Target, a restriction endonuclease from Gluconobacter japonicus: MLMMIPNVKTGLDFERYCFEQLQKRGWNVRHIGAVGDFGCDLLATTGKSVVAIQCKYYSKSVGPKCVQEVFASLHYHRATHAAVVCNSGFTAACRKLAAATNVALVEADNLGSLTERLGVDADGIRRTPGVKRACIHCRQPIRVPLEGKPLRLRCTFCWEEGIYDRDGGEPLPAKRSIKKPPGAGGL

Starting design, a 63-residue minibinder: QRKYKNLDRSVVLSVFDSFMKGAPKNIDKKEVRKLKKKIEKASKKELHKSFNDVMKLMTKYYQ

Folding the sequences together gives this model.
């Protein structure tokens, strides 16, 4: 049966949902964007584990191509694990390839158990270091992971991106505006 | 339209070698050996073609 998720109607909405569910559970989550181009939507980090994640919002079962893509992205990003998260189900071919490649297949309502599904250390999730900073757009408090270099983060409140470091945040450079206009409500 | 920006030989070999660890028993071993040699000899431009061949190999047995 197709899972219904409140306030999710598009693939981008679903990526936001997955991002928020993981972040709420203590994962350090980054949106990869177009630079990653292997079909990886999110990189989620806890302790020593880095999970490359593709999010699929489909009306029908998900086929093996997503496994193929996220498996490649695992190596490209030097991640430790790979997963596909979907709102529906997975075809038999998808499950067979996932087993052969050790890619986790996760339905959205089981996203809270990702740590257990991957066998990673759950004790480290909420201890990943970070600081609270004001969102440069809406000023709501957001968590900025301590990664040593500036990070592109998407605010969990207004969903606008900014570049943040240990000292605060800065707006994106002007040439970054080509991805969507500011204030256009872009989703 | 470059789907695989910053692709290098080590990434392609890593994907290939990792897939081979779980590959089906009926895989065409001659095809596999030829593909590995193609990856090892590929120029930077040819790496994208070699990678696409790896991706095709991954799905050939799981259609």
């Amino acid at each position: 049966m197709l899972m219904m998720i409140p306030n999710v109607k598009t693939g981008l909405d679903f990526e936001r949902y997955c991002f928020e569910q993981l972040q709420k559970r203590g994962w350090n989550v980054r949106h990869i964007g177009a630079v990653g181009d292997f079909g990886c939507d999110l990189l989620a980090t806890t302790g020593k584990s880095v999970v490359a994640i593709q999010c699929k919002y489909y009306s029908k079962s998900v086929g093996p191509k997503c496994v193929q893509e996220v498996f490649a992205s695992l190596h490209y990003h030097r991640a430790t694990h790979a997963a596909v998260v979907c709102n529906s189900g997975f075809t038999a071919a998808c499950r067979k390839l996932a087993a052969a490649t050790n890619v986790a297949l996760v339905e959205a309502d089981n996203l809270g158990s990702l740590t257990e599904r991957l066998g990673v250390d759950a004790d480290g999730i909420r201890r990943t270091p970070g600081v609270k900073r004001a969102c440069i757009h809406c000023r709501q408090p957001i968590r900025v992971p301590l990664e040593g270099k500036p990070l592109r983060l998407r605010c969990t409140f207004c969903w606008e991106e900014g570049i943040y470091d240990r000292d605060g945040g800065e707006p994106l450079p002007a040439k970054r505006s080509i991805k969507k206009p500011p204030g256009a409500g872009g989703l | 339209q470059r789907k695989y920006k910053n692709l290098d030989r080590s990434v392609v070999l890593s994907v290939f070698d990792s897939f081979m660890k779980g590959a089906p028993k009926n895989i065409d071993k001659k095809e596999v050996r030829k593909l590995k040699k193609k990856i090892e000899k590929a120029s930077k431009k040819e790496l994208h073609k070699s990678f696409n061949d790896v991706m095709k190999l991954m799905t050939k047995y799981y259609q």

The site is a largely helical surface of the target. Binder helix 1 lies against target Phe71, Ala72, His75 and Tyr76, and helix 3 against target Gln68, Phe71 and Ala72. The binder's N-terminal loop reaches target Phe38 and Tyr76, while its C-terminal Tyr62 rests on target Lys96, Leu97 and Ala100. All structures and changes in binding described here are computational predictions, not observations.

## Variant 1

Changing binder lysine 3 to valine, serine 14 to leucine and threonine 59 to isoleucine is predicted to be very harmful. No reliable binding arrangement emerges. Leucine cannot reproduce Ser14's hydrogen bond to target His75, and isoleucine may crowd target Gln68, but the effects are inseparable.

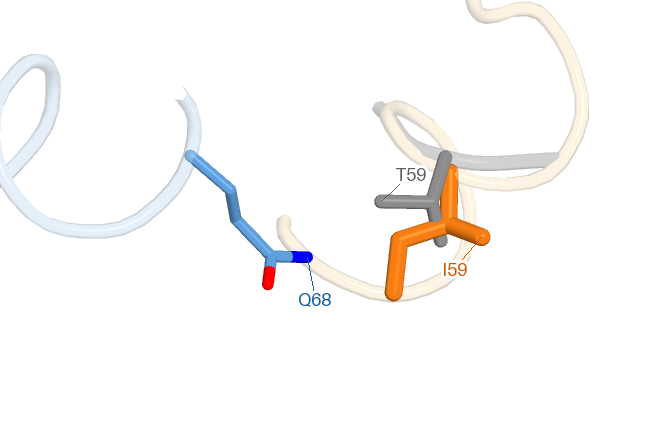
Threonine 59 to isoleucine near target Gln68, overlaid on the earlier pose, with old side chains gray, new ones orange and target residues blue. Each close-up shows one of several predicted models, with close polar atoms joined by dashes; some don't hold up in repeat predictions, and the text doesn't count them.

## Variant 2

Replacing valine 11 with isoleucine, lysine 37 with arginine and phenylalanine 51 with methionine is predicted to be harmless. Ile11 still touches target Tyr76, and binder position 37 stays outside the interface. Met51 keeps target Phe38 but loses Ala72, while binder Arg2 gains a salt bridge to target Glu69. The starting design remains the running best.

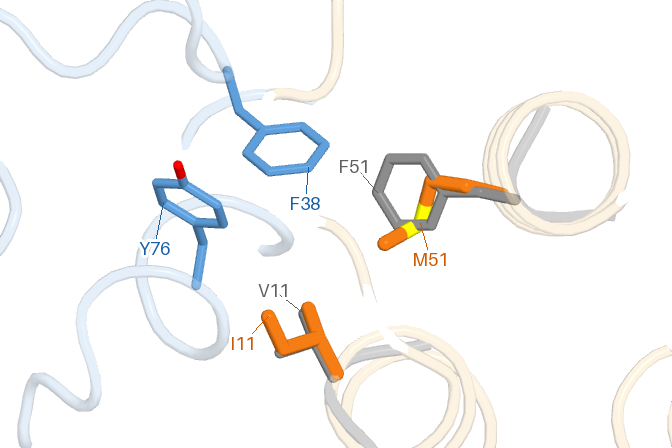
Phenylalanine 51 to methionine and valine 11 to isoleucine near target Phe38 and Tyr76, with the old binder overlaid on the new pose.

## Variant 3

Tyrosine 4 to phenylalanine is predicted to improve binding. The ring keeps its contact with target Phe38 and adds Tyr76, suggesting that it settles between these aromatics more easily without a polar hydroxyl. Binder Arg2 and Met55 also reach target Phe38, though binder Thr59 leaves target Gln68. This becomes the running best.

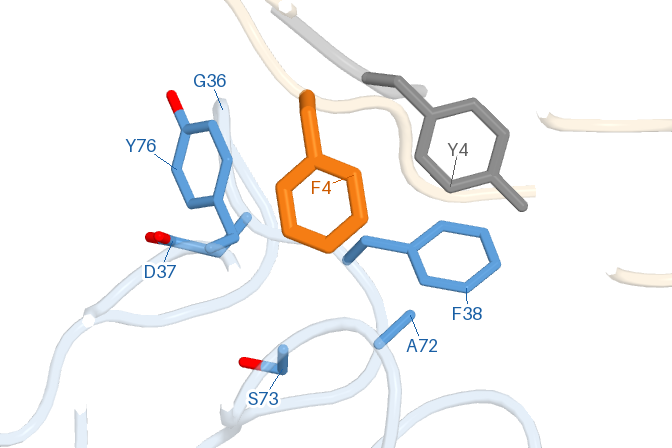
Tyrosine 4 to phenylalanine among target Phe38, Ala72 and Tyr76.

## Variant 4

The variant with phenylalanine 4 to leucine and methionine 55 to leucine scores below the running best. Leu4 trades target Tyr76 for Asp37, a poorer partner for a nonpolar group. Leu55 holds target Gln68 but loses Phe38 and Ala72. Either shorter side chain could be responsible.

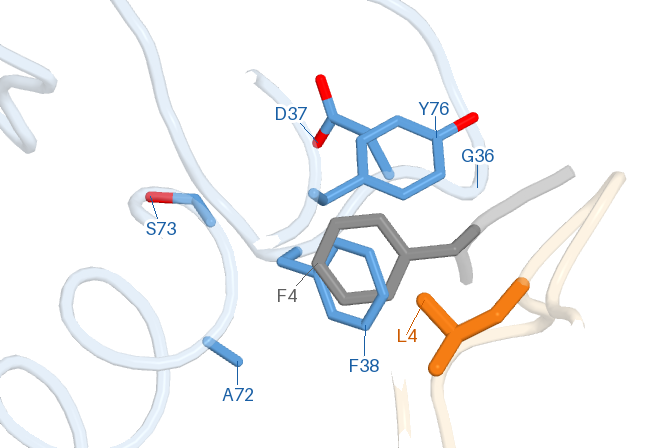
Phenylalanine 4 to leucine near target Asp37, Phe38 and Tyr76.

## Variant 5

Together, arginine 2 to lysine, serine 50 to asparagine and phenylalanine 51 to leucine are predicted to be helpful. Lys2 still touches target Phe38, Asn50 makes no lasting contact, and Leu51 keeps only target Ala72. Further along, binder Met58 gains target Leu97, and binder Thr59 gains target Pro64 and Gln68. Helix 3 may sit better with a smaller residue at 51, though no replacement is isolated. All three carry forward.

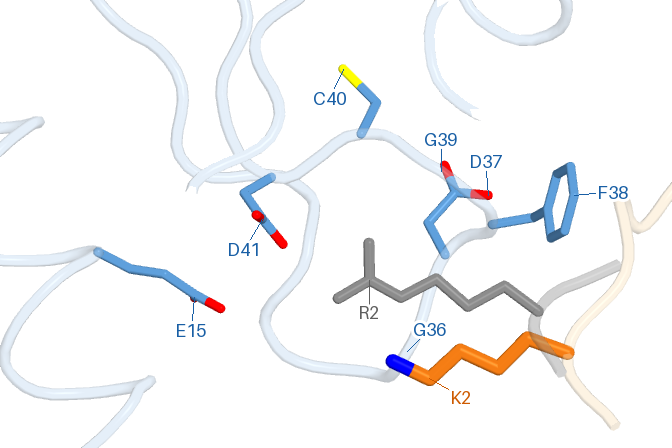
Arginine 2 to lysine beside target Asp37 and Phe38.

## Variant 6

With lysine 3 to isoleucine, phenylalanine 4 to leucine and valine 15 to isoleucine, the design scores far below the running best. Phe4 by now touches target Phe38, Ala72, Ser73 and Tyr76, whereas leucine reaches only the two aromatics. Position 3 remains peripheral. Ile15 keeps its partners, but its bulk might push the helices away, as binder Val11, Leu51 and Met58 all lose contact with parts of the site.

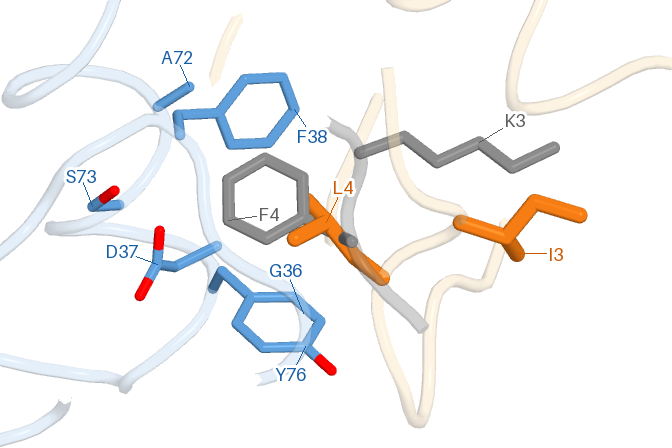
Phenylalanine 4 to leucine and lysine 3 to isoleucine near target Gly36, Phe38 and Tyr76.

## Variant 7

Lysine 3 to histidine, valine 11 to arginine and phenylalanine 19 to methionine are predicted to impair binding severely. The model cannot place the binder with confidence. Possible causes are a long, charged chain where Val11 met target His75 and Tyr76, and the loss of Phe19's ring against target Phe71 and Thr101.

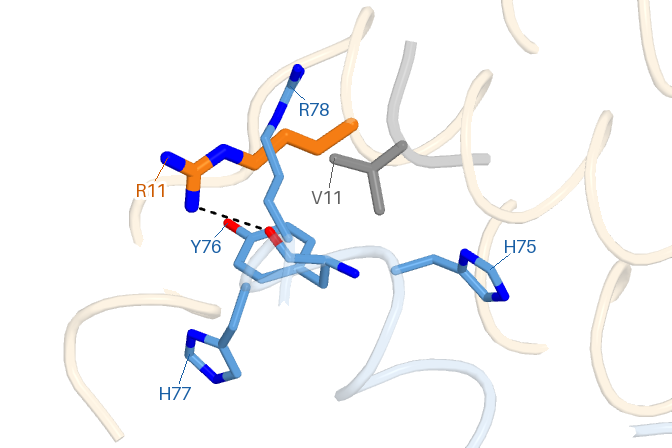
Valine 11 to arginine near target His75 and Tyr76.

## Variant 8

Tyrosine 62 to glutamine with glutamine 63 to isoleucine is predicted to be very harmful, leaving the complex uncertain. Gln63 only grazed target Ala93, so the likelier cause is losing the broad ring that covered target Lys96, Leu97 and Ala100.

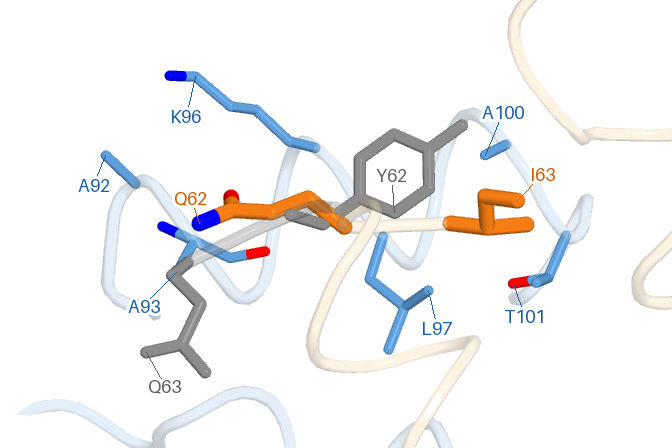
Tyrosine 62 to glutamine and glutamine 63 to isoleucine, overlaid on the earlier pose near target Ala93, Lys96 and Leu97.

## Variant 9

Changing serine 18 to leucine and phenylalanine 19 to valine puts the score far below the running best. No dependable pose is found. Both original residues touched target Phe71. Leucine cannot make Ser18's hydrogen bond to target His75, and valine is probably too short to span target Phe71 and Thr101.

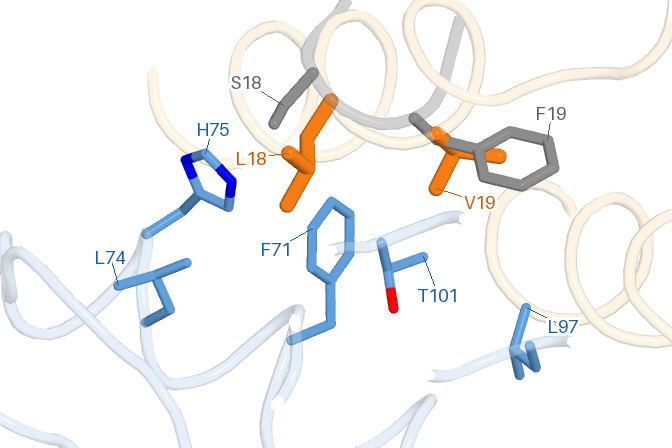
Serine 18 to leucine and phenylalanine 19 to valine, overlaid on the earlier pose near target Phe71, His75 and Thr101.

## Variant 10

Tyrosine 62 to alanine is predicted to impair binding. The methyl group still touches target Leu97 but cannot reach Lys96 or Ala100, and binder Thr59 loses target Pro64 and Gln68. This single replacement suggests that the ring both covers its own patch and steadies the end of helix 3.

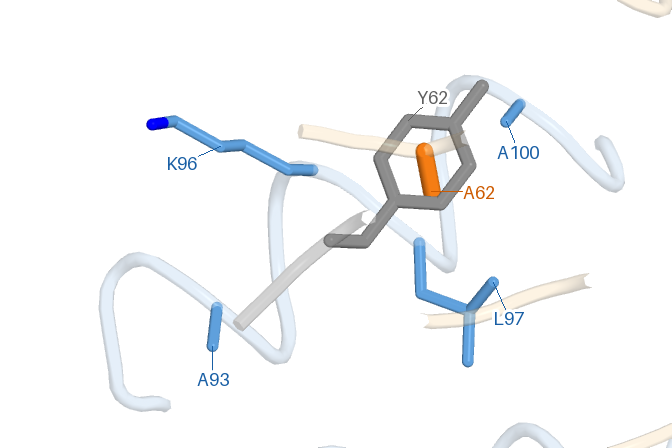
Tyrosine 62 to alanine beside target Lys96, Leu97 and Ala100.

## Variant 11

Methionine 55 to tyrosine scores about level with the running best. The residue keeps its packing and backbone hydrogen bond with target Gln68, and exchanges target Phe38 for Ala72. Binder Lys5 and Gln63 gain backbone hydrogen bonds to target Asp37 and Lys96, respectively, while binder Ser14 loses its bond to target His75. These shifts may cancel, and the replacement is not kept.

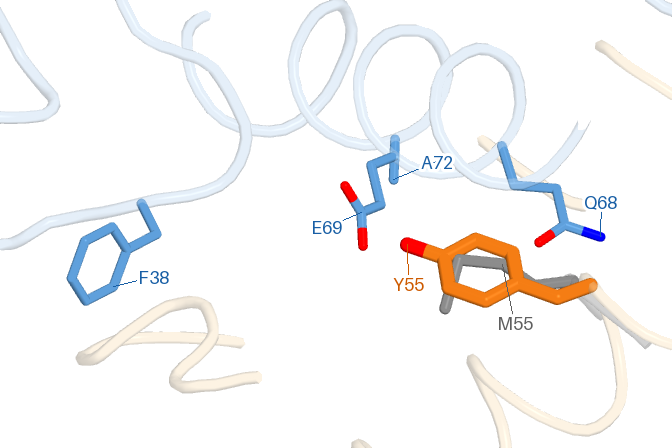
Methionine 55 to tyrosine among target Phe38, Gln68 and Ala72.

## Variant 12

The combination of serine 14 to leucine, valine 15 to alanine and methionine 55 to isoleucine is predicted to be very harmful. The binder's placement becomes unclear. Alanine may underfill the space against target Phe71, Ala72 and His75, while branched isoleucine may fit poorly against target Gln68. Leu14, also present in variant 1, is another suspect.

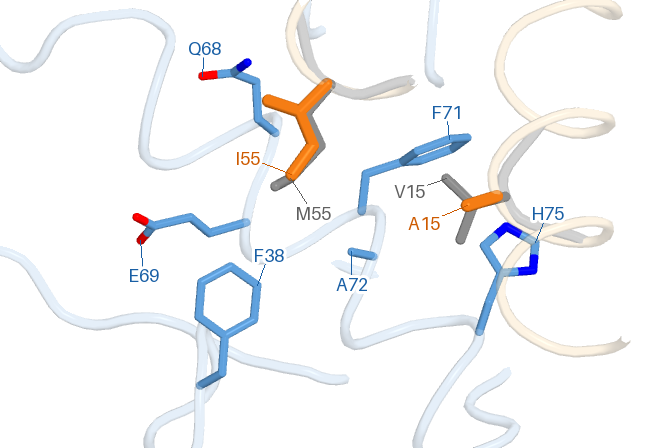
Methionine 55 to isoleucine and valine 15 to alanine, overlaid on the earlier pose near target Gln68, Phe71 and Ala72.

## Variant 13

Lysine 5 to methionine with glutamine 63 to tyrosine scores far below the running best. Met5 gains packing on target Val35 and Gly36, and Tyr63, like glutamine, only brushes target Ala93. Binder Phe19 loses target Phe71 and binder Thr59 loses target Gln68, hinting at a shifted fit. The local contacts do not explain so large a drop.

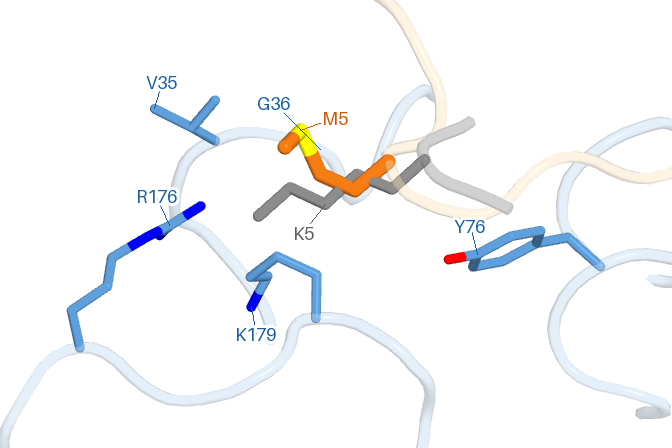
Lysine 5 to methionine near target Val35, Gly36 and Tyr76.

## Variant 14

Asparagine 6 to glutamine and valine 11 to alanine are predicted to impair binding greatly, with no trustworthy pose. Asn6 only lightly touched target Tyr76, whereas Val11 lay against both His75 and Tyr76. Shrinking the valine plausibly leaves those rings uncovered.

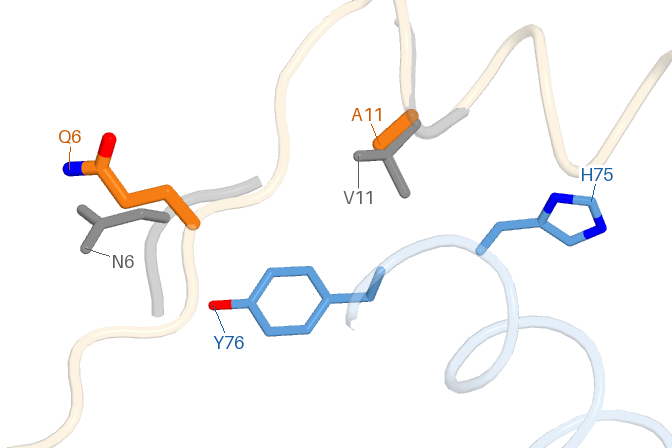
Valine 11 to alanine and asparagine 6 to glutamine, overlaid on the earlier pose near target His75 and Tyr76.

## Variant 15

Making three replacements, phenylalanine 4 to valine, methionine 55 to proline and tyrosine 62 to phenylalanine, is predicted to be very harmful. No convincing complex forms. Valine lacks Phe4's reach between target Phe38 and Tyr76, and proline may distort helix 3 beside target Gln68. The milder change at binder position 62 cannot be judged separately.

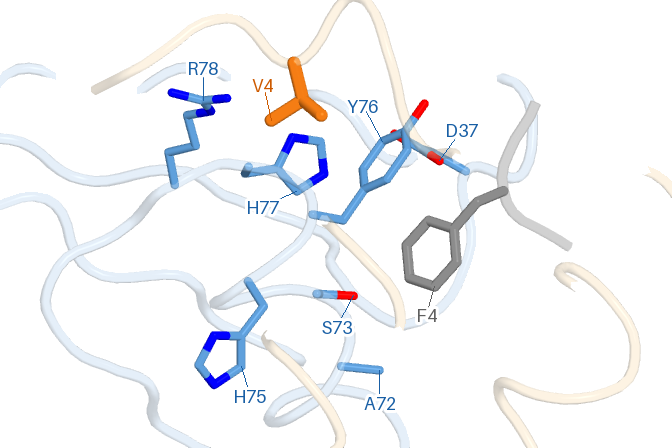
Phenylalanine 4 to valine, overlaid on the earlier pose near target Ala72, Ser73 and Tyr76.

## Variant 16

Aspartate 53 to glutamate with methionine 55 to tyrosine scores above the running best. As in variant 11, Tyr55 lies on target Gln68 and Ala72, binder Gln63 bonds to target Lys96, and binder Ser14 loses its hydrogen bond. Tyrosine alone was neutral, so Glu53 appears to tip the balance despite having no steady target contact. Glutamate's greater helix propensity is one possible reason. Both replacements carry forward.

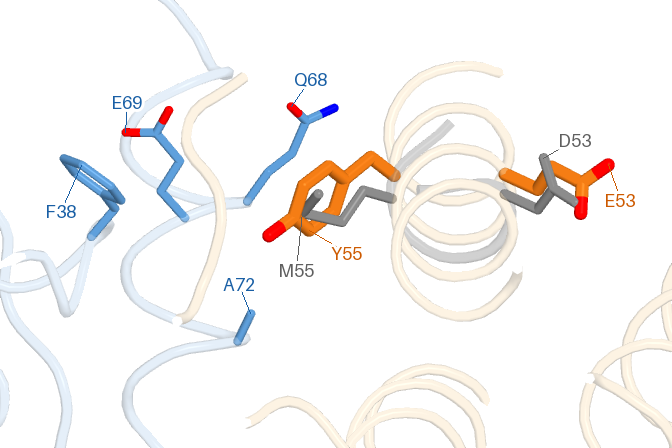
Methionine 55 to tyrosine and aspartate 53 to glutamate, with target Phe38, Gln68 and Ala72.

## Variant 17

Serine 14 to lysine, valine 15 to threonine and histidine 48 to glutamine are predicted to be harmless. Lys14 still lies against target His75. Thr15, similar in shape to valine, keeps target Phe71 and Ala72 but loses His75. Binder position 48 stays off the interface, and a backbone hydrogen bond to target Tyr76 passes from binder Asn6 to Lys5. The running best is unchanged.

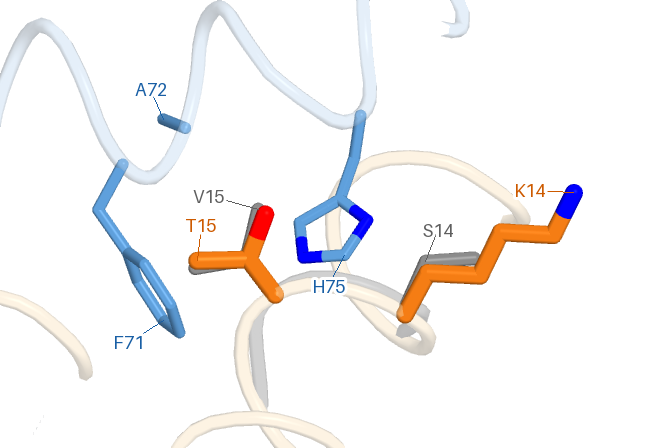
Valine 15 to threonine and serine 14 to lysine near target Phe71, Ala72 and His75.

## Variant 18

Asparagine 6 to serine with valine 11 to alanine scores far below the running best, and the pose is unresolved. Asn6's backbone hydrogen bond to target Tyr76 need not depend on its side chain. Ala11, shared with variant 14, again points to lost packing on target His75 and Tyr76, although both variants also alter binder position 6.

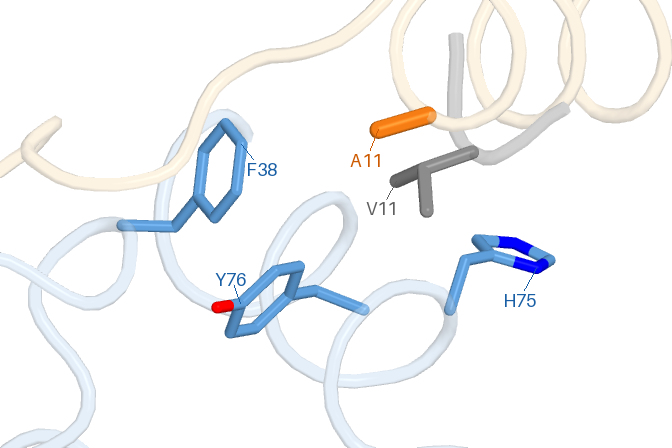
Valine 11 to alanine near target His75 and Tyr76.

## The resulting design

The best design overall is variant 16: QKKFKNLDRSVVLSVFDSFMKGAPKNIDKKEVRKLKKKIEKASKKELHKNLNEVYKLMTKYYQ

It carries Lys2, Phe4, Asn50, Leu51, Glu53 and Tyr55, scores far above the start, and has a confidently predicted interface.

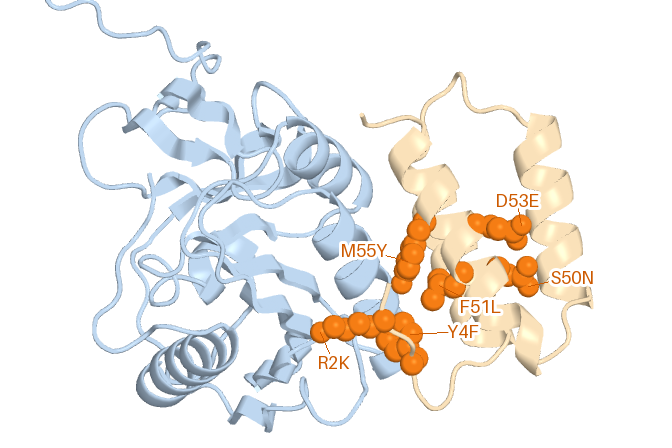
The whole final complex, with the target pale blue, the binder pale orange and side chains that differ from the start as orange spheres.

## What this target wants

The predictions favor aromatic rings at both ends of the binder: phenylalanine at 4, between target Phe38 and Tyr76, and tyrosine at 62, over target Lys96, Leu97 and Ala100. Single replacements support both choices.

Evidence for helix 1 comes from combined replacements. It favors valine or isoleucine at 11, valine or threonine at 15, and retaining Ser18 and Phe19, together covering target Phe71, His75 and Tyr76. Binder position 14 tolerates lysine, so its hydrogen bond seems dispensable.

On helix 3, the favored set is Leu51 against target Ala72, Tyr55 paired with outlying Glu53, and Met58 and Thr59 around target Gln68.

The predictions argue against shrinking binder residues 4, 11, 19 or 62. Arginine at 11, leucine at 14 or 18, alanine or isoleucine at 15, and leucine, isoleucine or proline at 55 appear only in lower-scoring combinations and are best avoided, though their individual effects remain uncertain.